Sequence edits to a nanobody modelled against a DUF4332 domain-containing protein

The target was a DUF4332 domain-containing protein from Verrucomicrobiaceae.

Target sequence: MQTESLHHIPGITRSQAGLLEASGVKSTEDLAKNHPEKLLRWMTEVNADQRIVRRLPDLNQVAQWINEARSLQPA

Starting nanobody (VHH), numbered sequentially along the chain: EVQLVESGGGLVQTGGSLRLSCTASGSLSIFMIMGWYRQVPGTQYELVAGILRETFTRYEDSVKGRFTISRDNAKNTLYLQMNSLKPEDTGMYYCAGESGPSDPASWGQGTQVTVSS

This is the structural model for those sequences.
């Protein structure tokens, strides 16, 4: 639980973590499975419906989060 | 594996209407995002209409006001009501469903819509 939490990823705010969870991404293991463009599209559609964040992350931020999540996974 | 099967296509005159159906072999509720796509052979797929869960809808600009997407999870069916059809609406229409951002989409085999002048 603690080691899989999204707040192990620097730069993810609490509201952004909420949007990731609403998009089906609940852990660093989940996040590591994603590709930036598709994940941002999903987050955009979910946020348009639920309005969890005021501003969406940009593509570079999402890509950085995914790369960091991948680095946290066991070999 | 949930299979998607489209029906309701056909030949219709300009100004006519068609209702497309997409029936799932299992529970439609596994799909968080569903949509209708269209393609003229040899071209890229174009999103026509999408729906998030049960109620949040999006439409391609050229179909707004003419097409309505809806889903009925109790009947395991996604619908596309197409009114005021134009020849440029001609194409193969596909139903697709997605369960998560990292999961592959499920696609139907398509149903042909042909709009004559």
């Amino acid at each position: 639980m603690q080691t899989e939490s999204l707040h192990h990823i620097p730069g993810i705010t609490r509201s952004q973590a909420g949007l990731l969870e609403a998009s089906g991404v609940k852990s660093t293991e989940d996040l590591a499975k994603n590709h930036p463009e598709k994940l941002l599209r999903w987050m955009t559609e979910v946020n348009a419906d639920q309005r969890i964040v005021r501003r969406l992350p940009d593509l570079n931020q999402v890509a950085q989060w995914i790369n960091e999540a991948r680095s946290l996974q066991p070999a | 594996e949930v299979q998607l099967v489209e029906s309701g296509g056909g030949l219709v005159q300009t100004g006519g209407s068609l209702r497309l159906s997409c029936t799932a072999s299992g529970s439609l509720s596994i799909f968080m995002i569903m949509g209708w796509y269209r393609q003229v052979p040899g071209t890229q797929y174009e999103l026509v209409a999408g729906i998030l869960r049960e109620t949040f809808t999006r439409y391609e600009d050229s179909v707004k006001g003419r097409f309505t997407i809806s889903r009925d999870n109790a009947k395991n069916t996604l619908y596309l009501q197409m009114n005021s059809l134009k020849p440029e609406d001609t194409g193969m229409y596909y139903c697709a469903g997605e369960s998560g951002p990292s999961d592959p989409a499920s696609w139907g085999q398509g149903t042909q819509v042909t709009v004559s002048s």

All structures were computed, and the verdicts rest on predicted interface scores, not on measured affinities.

The first candidate was E98R+G100L+P101A, in the nanobody's CDR3. Glu98 had formed salt bridges with the target's Lys38 and Arg41, Gly100 had grazed its Lys38 and Trp42, and Pro101 had rested against its Asn34, Leu39 and Trp42. The candidate was far inferior by the score, and no reliable complex emerged. Arginine would face two positive side chains where glutamate had complemented them, a plausible cause, although the other edits may have contributed.

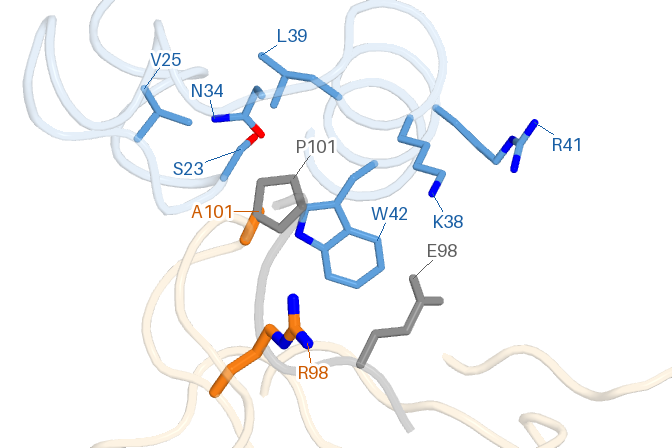
P101A and E98R near target Lys38, Arg41 and Trp42, with old side chains in gray, new ones in orange and target residues in blue. These views use one predicted model apiece and draw its polar contacts as dashes; a bond that most other predictions lack is treated as absent in the text.

In I33L+S102E, the edits replaced CDR1 Ile33, which lay against the target's Trp42 and Glu45, and CDR3 Ser102, which met its Lys33 and Asn34. The pair was expected to hurt. The binding mode became uncertain, so whether altered branching or the larger, charged glutamate mattered more was unresolved.

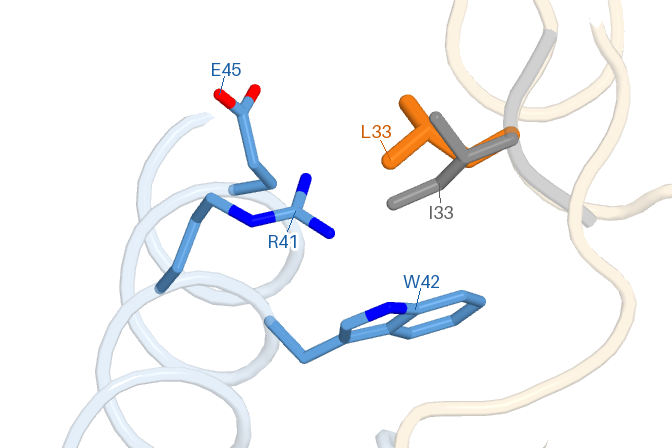
I33L beside target Arg41, Trp42 and Glu45.

I33F+S99F+P101H placed aromatic rings at three nanobody positions that touched the target's Trp42: Ile33 and Pro101 firmly, Ser99 only lightly. By the score it was greatly inferior. The nanobody could not be placed with confidence, perhaps because the rings crowded the tryptophan.

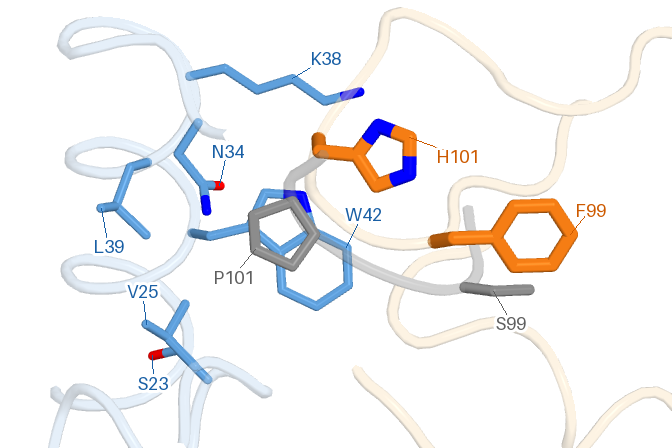
P101H and S99F, overlaid on the parent pose, near target Asn34, Leu39 and Trp42.

R58K+G100S changed CDR2 Arg58, which lay along the target's Glu45 and formed a salt bridge with it, and Gly100, which brushed the target's Lys38 and Trp42. This candidate was superior by the score and became the parent sequence. Lys58 kept the salt bridge, Ser100 remained marginal, and the nanobody's Leu52 gained contact with target Val46. The shorter cation may have let CDR2 settle differently, or serine may have restrained CDR3; neither edit was tested alone.

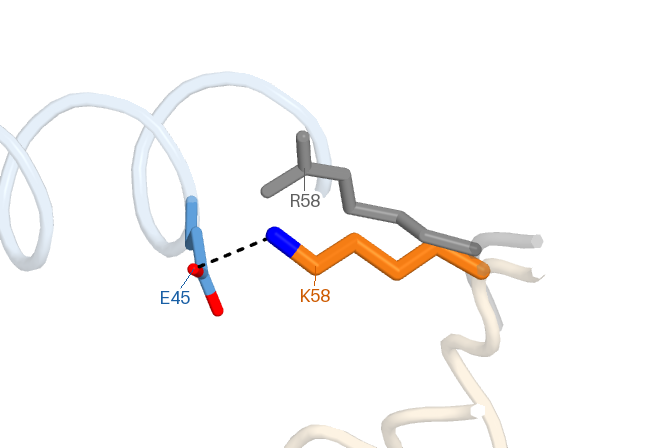
R58K opposite target Glu45.

Next came R53K+F56L+P101A. In CDR2, Arg53 had initially formed a salt bridge with the target's Asp49 but now only skimmed its Ala22, Asp49 and Gln50, while Phe56 covered its Ala48 and Asp49. Pro101 still met target Asn34, Leu39 and Trp42. The edits were expected to hurt. Lys53 had no lasting contact, Leu56 reached only Ala48, and Ala101 kept Trp42 while making a backbone hydrogen bond with target Ser23. The nanobody's Ser102 traded its packing against Lys33 and Asn34 for a hydrogen bond to Asn34, and Leu52 reached target Glu45. These gains apparently did not offset the lost packing.

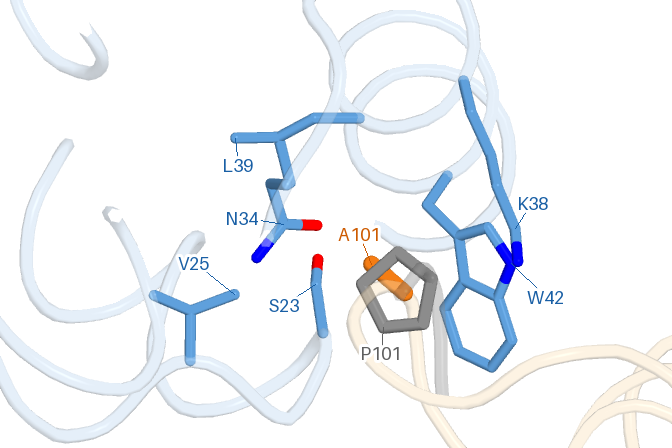
P101A among target Ser23, Asn34, Leu39 and Trp42.

S99P+S100G+P104D altered three peripheral CDR3 residues. Ser99 and Ser100 grazed the target's Trp42, the latter also its Lys38, and Pro104 had no steady partner. The score placed this candidate below the parent sequence. The contacts were essentially unchanged and did not explain the result, though moving a proline and restoring a glycine could have altered the loop's preferred shape.

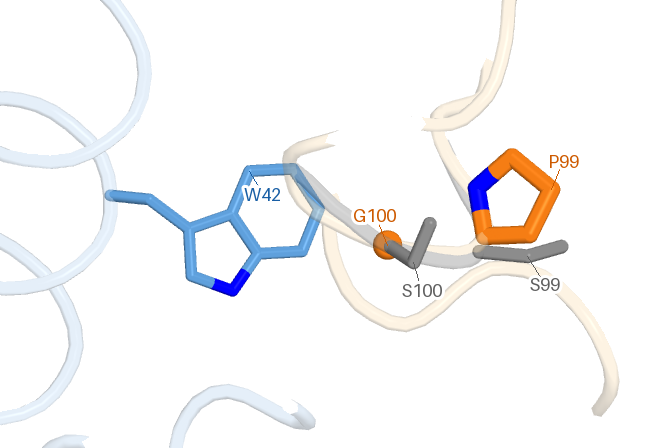
S100G and S99P next to target Trp42.

L52M+S99Q lengthened Leu52, which sat against the target's Val46 and Asp49, and Ser99, at the edge of its Trp42. The combination proved inferior by the score. Met52 kept both partners and added target Glu45, while Gln99 stayed marginal. The added contact thus brought no net benefit, possibly because two more flexible side chains were harder to hold in place.

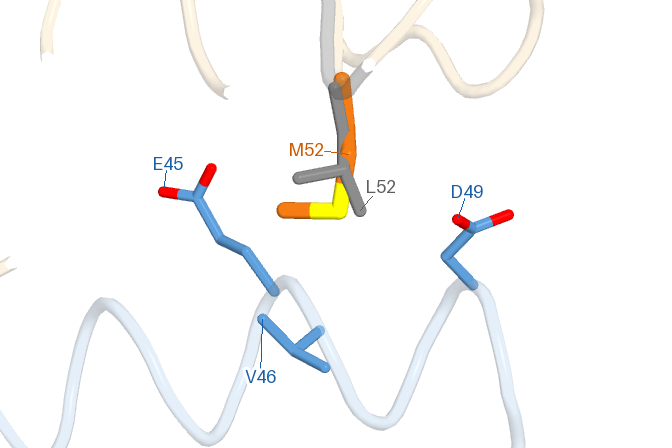
L52M facing target Glu45, Val46 and Asp49.

M32I+R53L+K58S involved Met32, which leaned on the target's Trp42, Arg53, loosely near its Asp49, and Lys58, paired with its Glu45. These edits were expected to hurt considerably, and they left no dependable structure of the complex. Removing two positive charges opposite acidic target residues was a likely factor, although branching at position 32 could also have interfered.

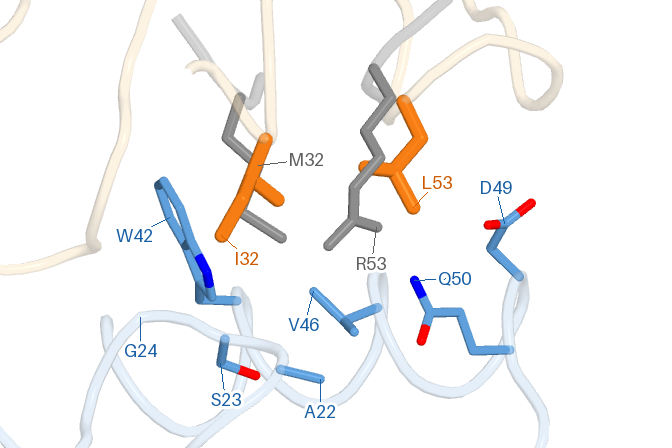
M32I and R53L near target Trp42, Val46 and Asp49.

I33V+S100D+P101A shortened Ile33 and Pro101, both in contact with the target's Trp42, and put an acid in place of Ser100, which brushed its Lys38 and Trp42. The result was much inferior by the score, with no settled binding mode. Less nonpolar surface around the tryptophan may have outweighed any attraction between the aspartate and Lys38.

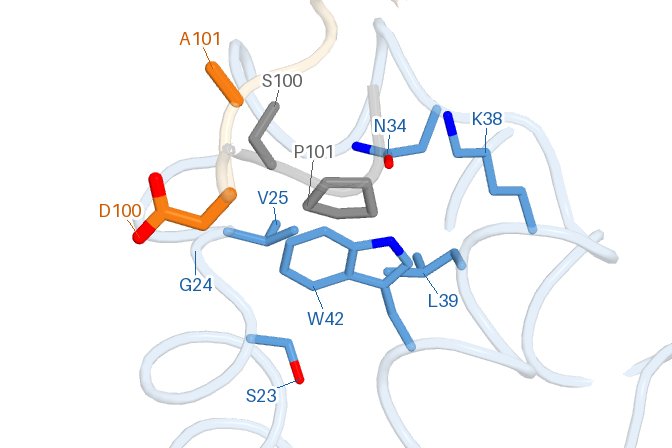
P101A and S100D, overlaid on the parent pose, near target Lys38, Leu39 and Trp42.

L28I+R53G+S100G changed CDR1 Leu28, which had no persistent target contact, and Arg53 and Ser100, which lightly touched the target around Asp49 and Trp42, respectively. It was inferior to the parent sequence by the score. Ile28 and Gly53 had no stable partners, and Gly100 stayed peripheral. The contacts offered little explanation, but two glycines may have loosened the loops.

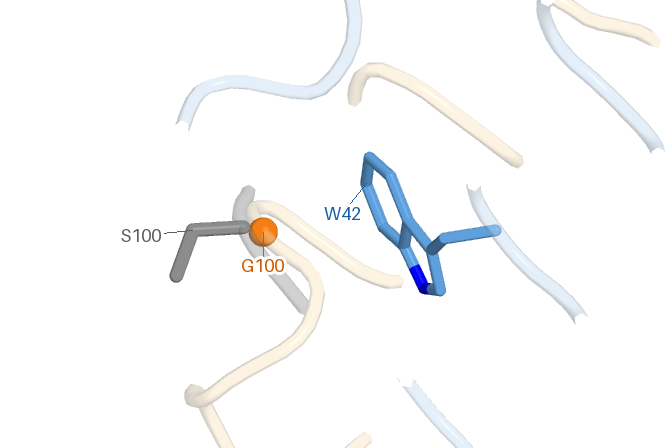
S100G beside target Trp42.

M32S+P101T introduced small hydroxyl-bearing residues in place of Met32, against the target's Trp42, and Pro101, against its Asn34, Leu39 and Trp42. The pair was expected to hurt substantially. No trustworthy arrangement was found, consistent with the tryptophan needing hydrocarbon cover from its neighbours.

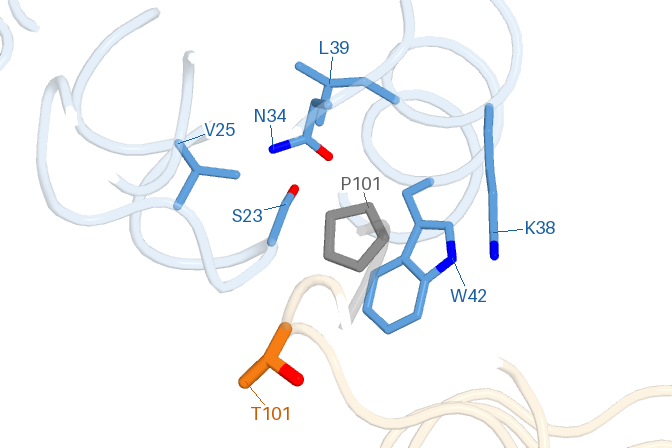
P101T, overlaid on the parent pose, near target Asn34, Leu39 and Trp42.

With R53A+S99K+S100R, positive charge left Arg53, near the target's Asp49, and appeared at Ser99 and Ser100, which skirted its Trp42 and, for Ser100, its Lys38. The score fell far below that of the parent sequence, and the complex was poorly defined. Long cations in CDR3 may have been repelled by the target's Lys38 and Arg41.

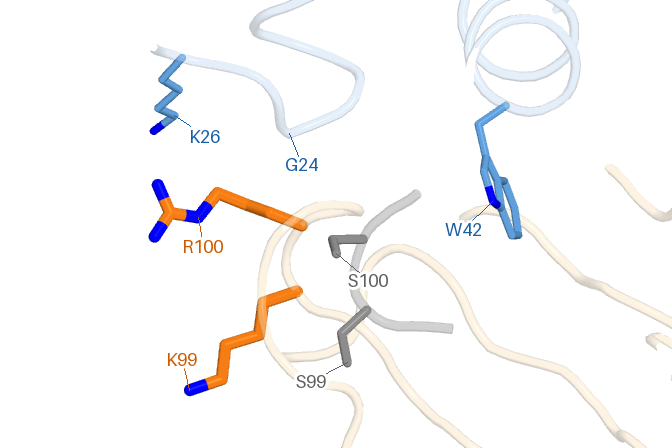
S100R and S99K near target Gly24, Lys26 and Trp42.

L52R+F56D+D103E replaced Leu52 and Phe56, which together covered the target's Val46, Ala48 and Asp49, and Asp103, which made a backbone hydrogen bond with its Lys38. This candidate was markedly inferior by the score and had no credible placement. Charged residues probably suited the nonpolar contacts poorly, and Asp56 would have lain near the like-charged target Asp49.

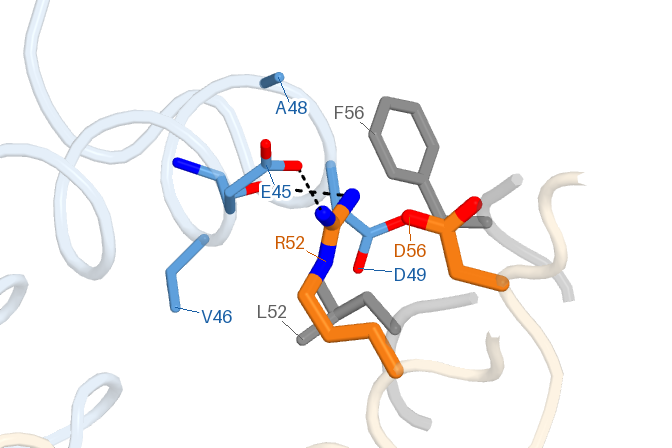
L52R and F56D opposite target Val46, Ala48 and Asp49.

I33V+S99W+P101I exchanged three neighbours of the target's Trp42, the closely packed Ile33 and Pro101 and the peripheral Ser99, for other hydrophobic residues. The set was expected to hurt badly. Its orientation on the target was unresolved, suggesting that hydrophobicity could not substitute for shape, or for proline's restraint of the backbone.

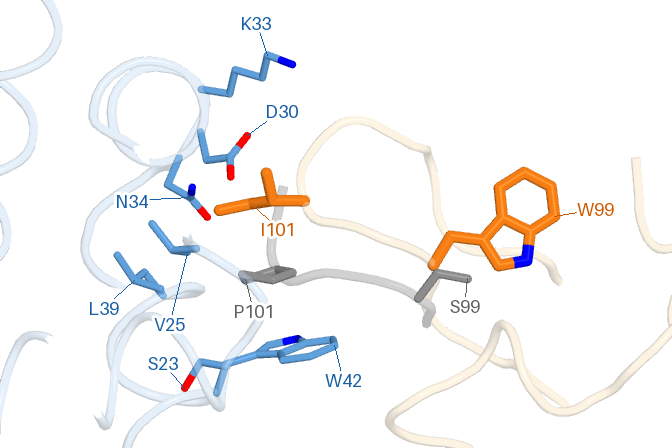
P101I and S99W, overlaid on the parent pose, near target Asn34, Leu39 and Trp42.

M32W+R53I+E98S changed Met32, on the target's Trp42, the loosely engaged Arg53, and Glu98. In this parent sequence, Glu98 bridged to the target's Lys38 and Arg41 and also lay against Trp42 and hydrogen-bonded to it. The candidate was far inferior by the score, and its binding mode was indeterminate. Serine could not have supplied those salt bridges, and a bulky ring at position 32 may have added strain.

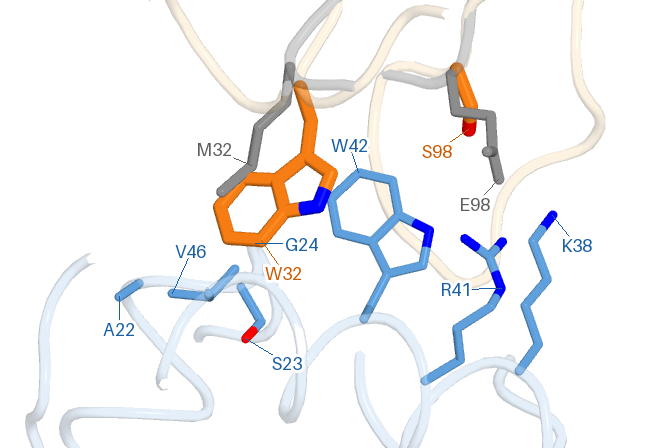
M32W and E98S, overlaid on the parent pose, near target Lys38, Arg41 and Trp42.

P101S+D103N altered Pro101, against the target's Asn34, Leu39 and Trp42, and Asp103, linked to its Lys38 by a backbone hydrogen bond. A large drop in the score followed. Yet Ser101 still met Leu39 and Trp42 and hydrogen-bonded to Asn34, Asn103 kept the backbone bond, and the nanobody's Lys58 gained packing against target Glu45. The contacts did not account for the drop; loss of proline's rigidity, or of negative charge near Lys38, might have.

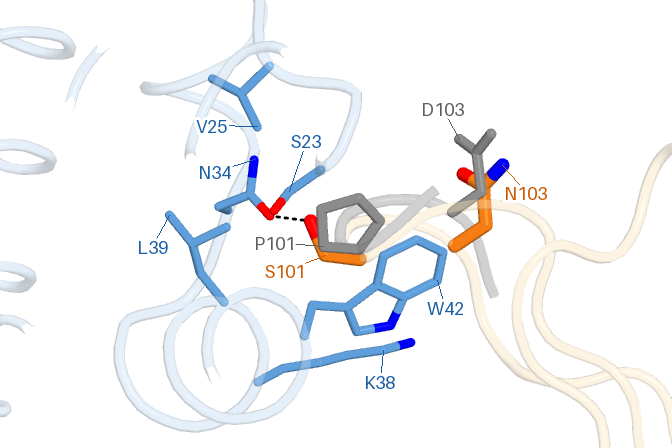
P101S and D103N near target Asn34, Lys38, Leu39 and Trp42.

R53G+E98I removed the side chain of Arg53, which skimmed the target's Asp49, and replaced Glu98, the partner of its Lys38, Arg41 and Trp42. The edits were expected to hurt severely, and no convincing complex was obtained. R53G had appeared earlier in a candidate that stayed in place and lost less, so suspicion fell mainly on the missing carboxylate.

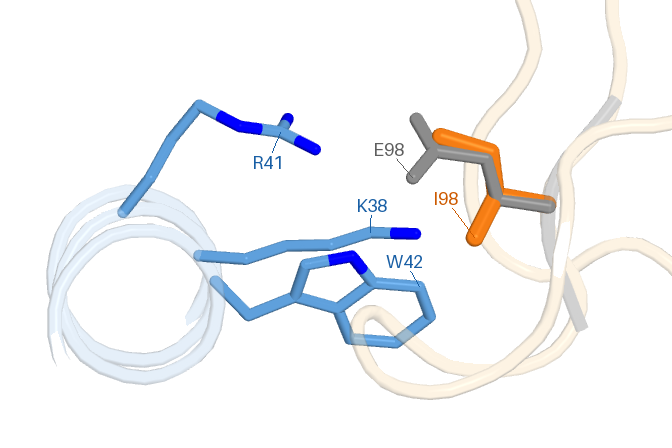
E98I, overlaid on the parent pose, facing target Lys38, Arg41 and Trp42.

M32K+I33M+A105S changed Met32 and Ile33, both against the target's Trp42, and CDR3 Ala105, which had no regular contact. The combination was expected to help and was carried forward as the parent sequence. Lys32 stayed on Trp42, Met33 spanned Trp42 and target Glu45, Ser105 brushed target Lys38, and the nanobody's Lys58 added packing to its salt bridge with Glu45. Long, unbranched side chains may have fitted well around the indole ring, though no single edit could be credited.

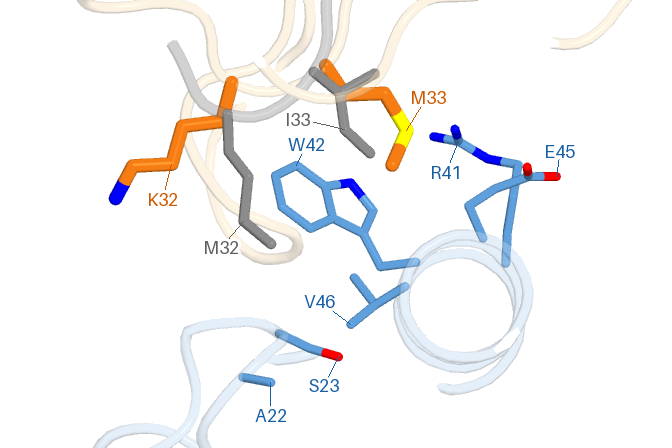
I33M and M32K around target Trp42, Glu45 and Val46.

K32Y+S102E+P104Q replaced Lys32, on the target's Trp42, Ser102, which met its Lys33 and Asn34 and made a backbone hydrogen bond with the latter, and Pro104, which grazed its Lys38. This candidate was greatly inferior by the score and could not be positioned reliably. As with the earlier S102E candidate, glutamate may have been too large despite the nearby lysine, but the new ring and lost proline were also possible causes.

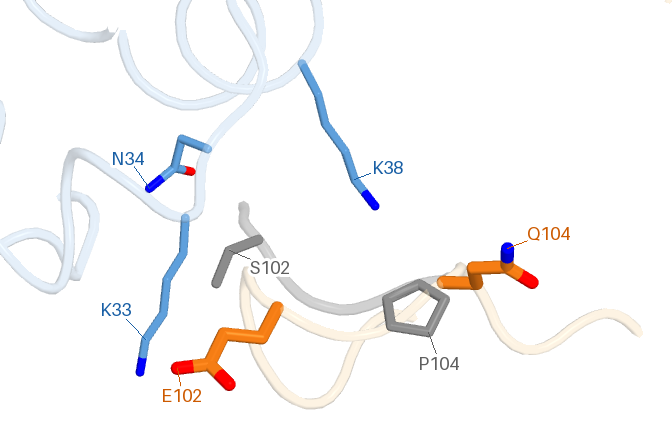
S102E and P104Q, overlaid on the parent pose, near target Lys33, Asn34 and Lys38.

The best design therefore carried M32K+I33M+R58K+G100S+A105S. It was far superior to the starting nanobody by the score, and its interface was predicted with moderate confidence.

Final sequence: EVQLVESGGGLVQTGGSLRLSCTASGSLSIFKMMGWYRQVPGTQYELVAGILRETFTKYEDSVKGRFTISRDNAKNTLYLQMNSLKPEDTGMYYCAGESSPSDPSSWGQGTQVTVSS

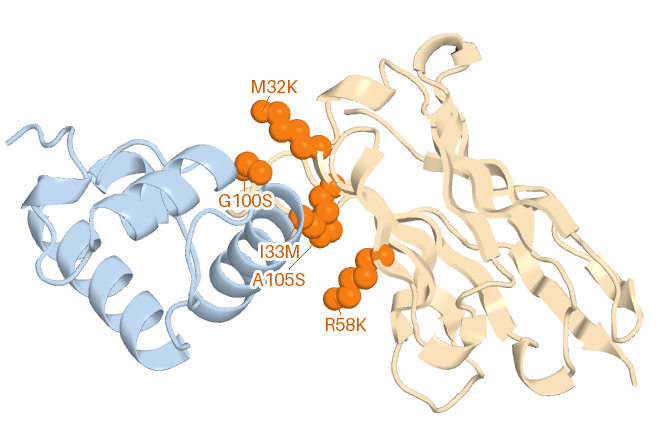
The final complex, with the target in pale blue, the nanobody in pale orange and side chains that differ from the start as orange spheres.

Because edits always came in groups, preferences at single positions remained inferences. The predictions favored a binder that surrounded the target's Trp42 with long, unbranched side chains at positions 32 and 33 and a proline at 101, which also reached target Leu39. They favored complementary charge on either side: Glu98 against the target's Lys38 and Arg41, and Lys58 against its Glu45. Hydrophobic Leu52 and Phe56 covered the target's Val46, Ala48 and Asp49, while small Ser102 and acidic Asp103 made backbone hydrogen bonds with its Asn34 and Lys38.

The predictions disfavored every candidate that replaced the binder's Glu98, Pro101 or Arg53, although Arg53 ended with little direct contact. They also argued against additional aromatic rings around the target's Trp42, positive charge at binder positions 98 to 100, charged residues at 52 and 56, and glutamate at 102.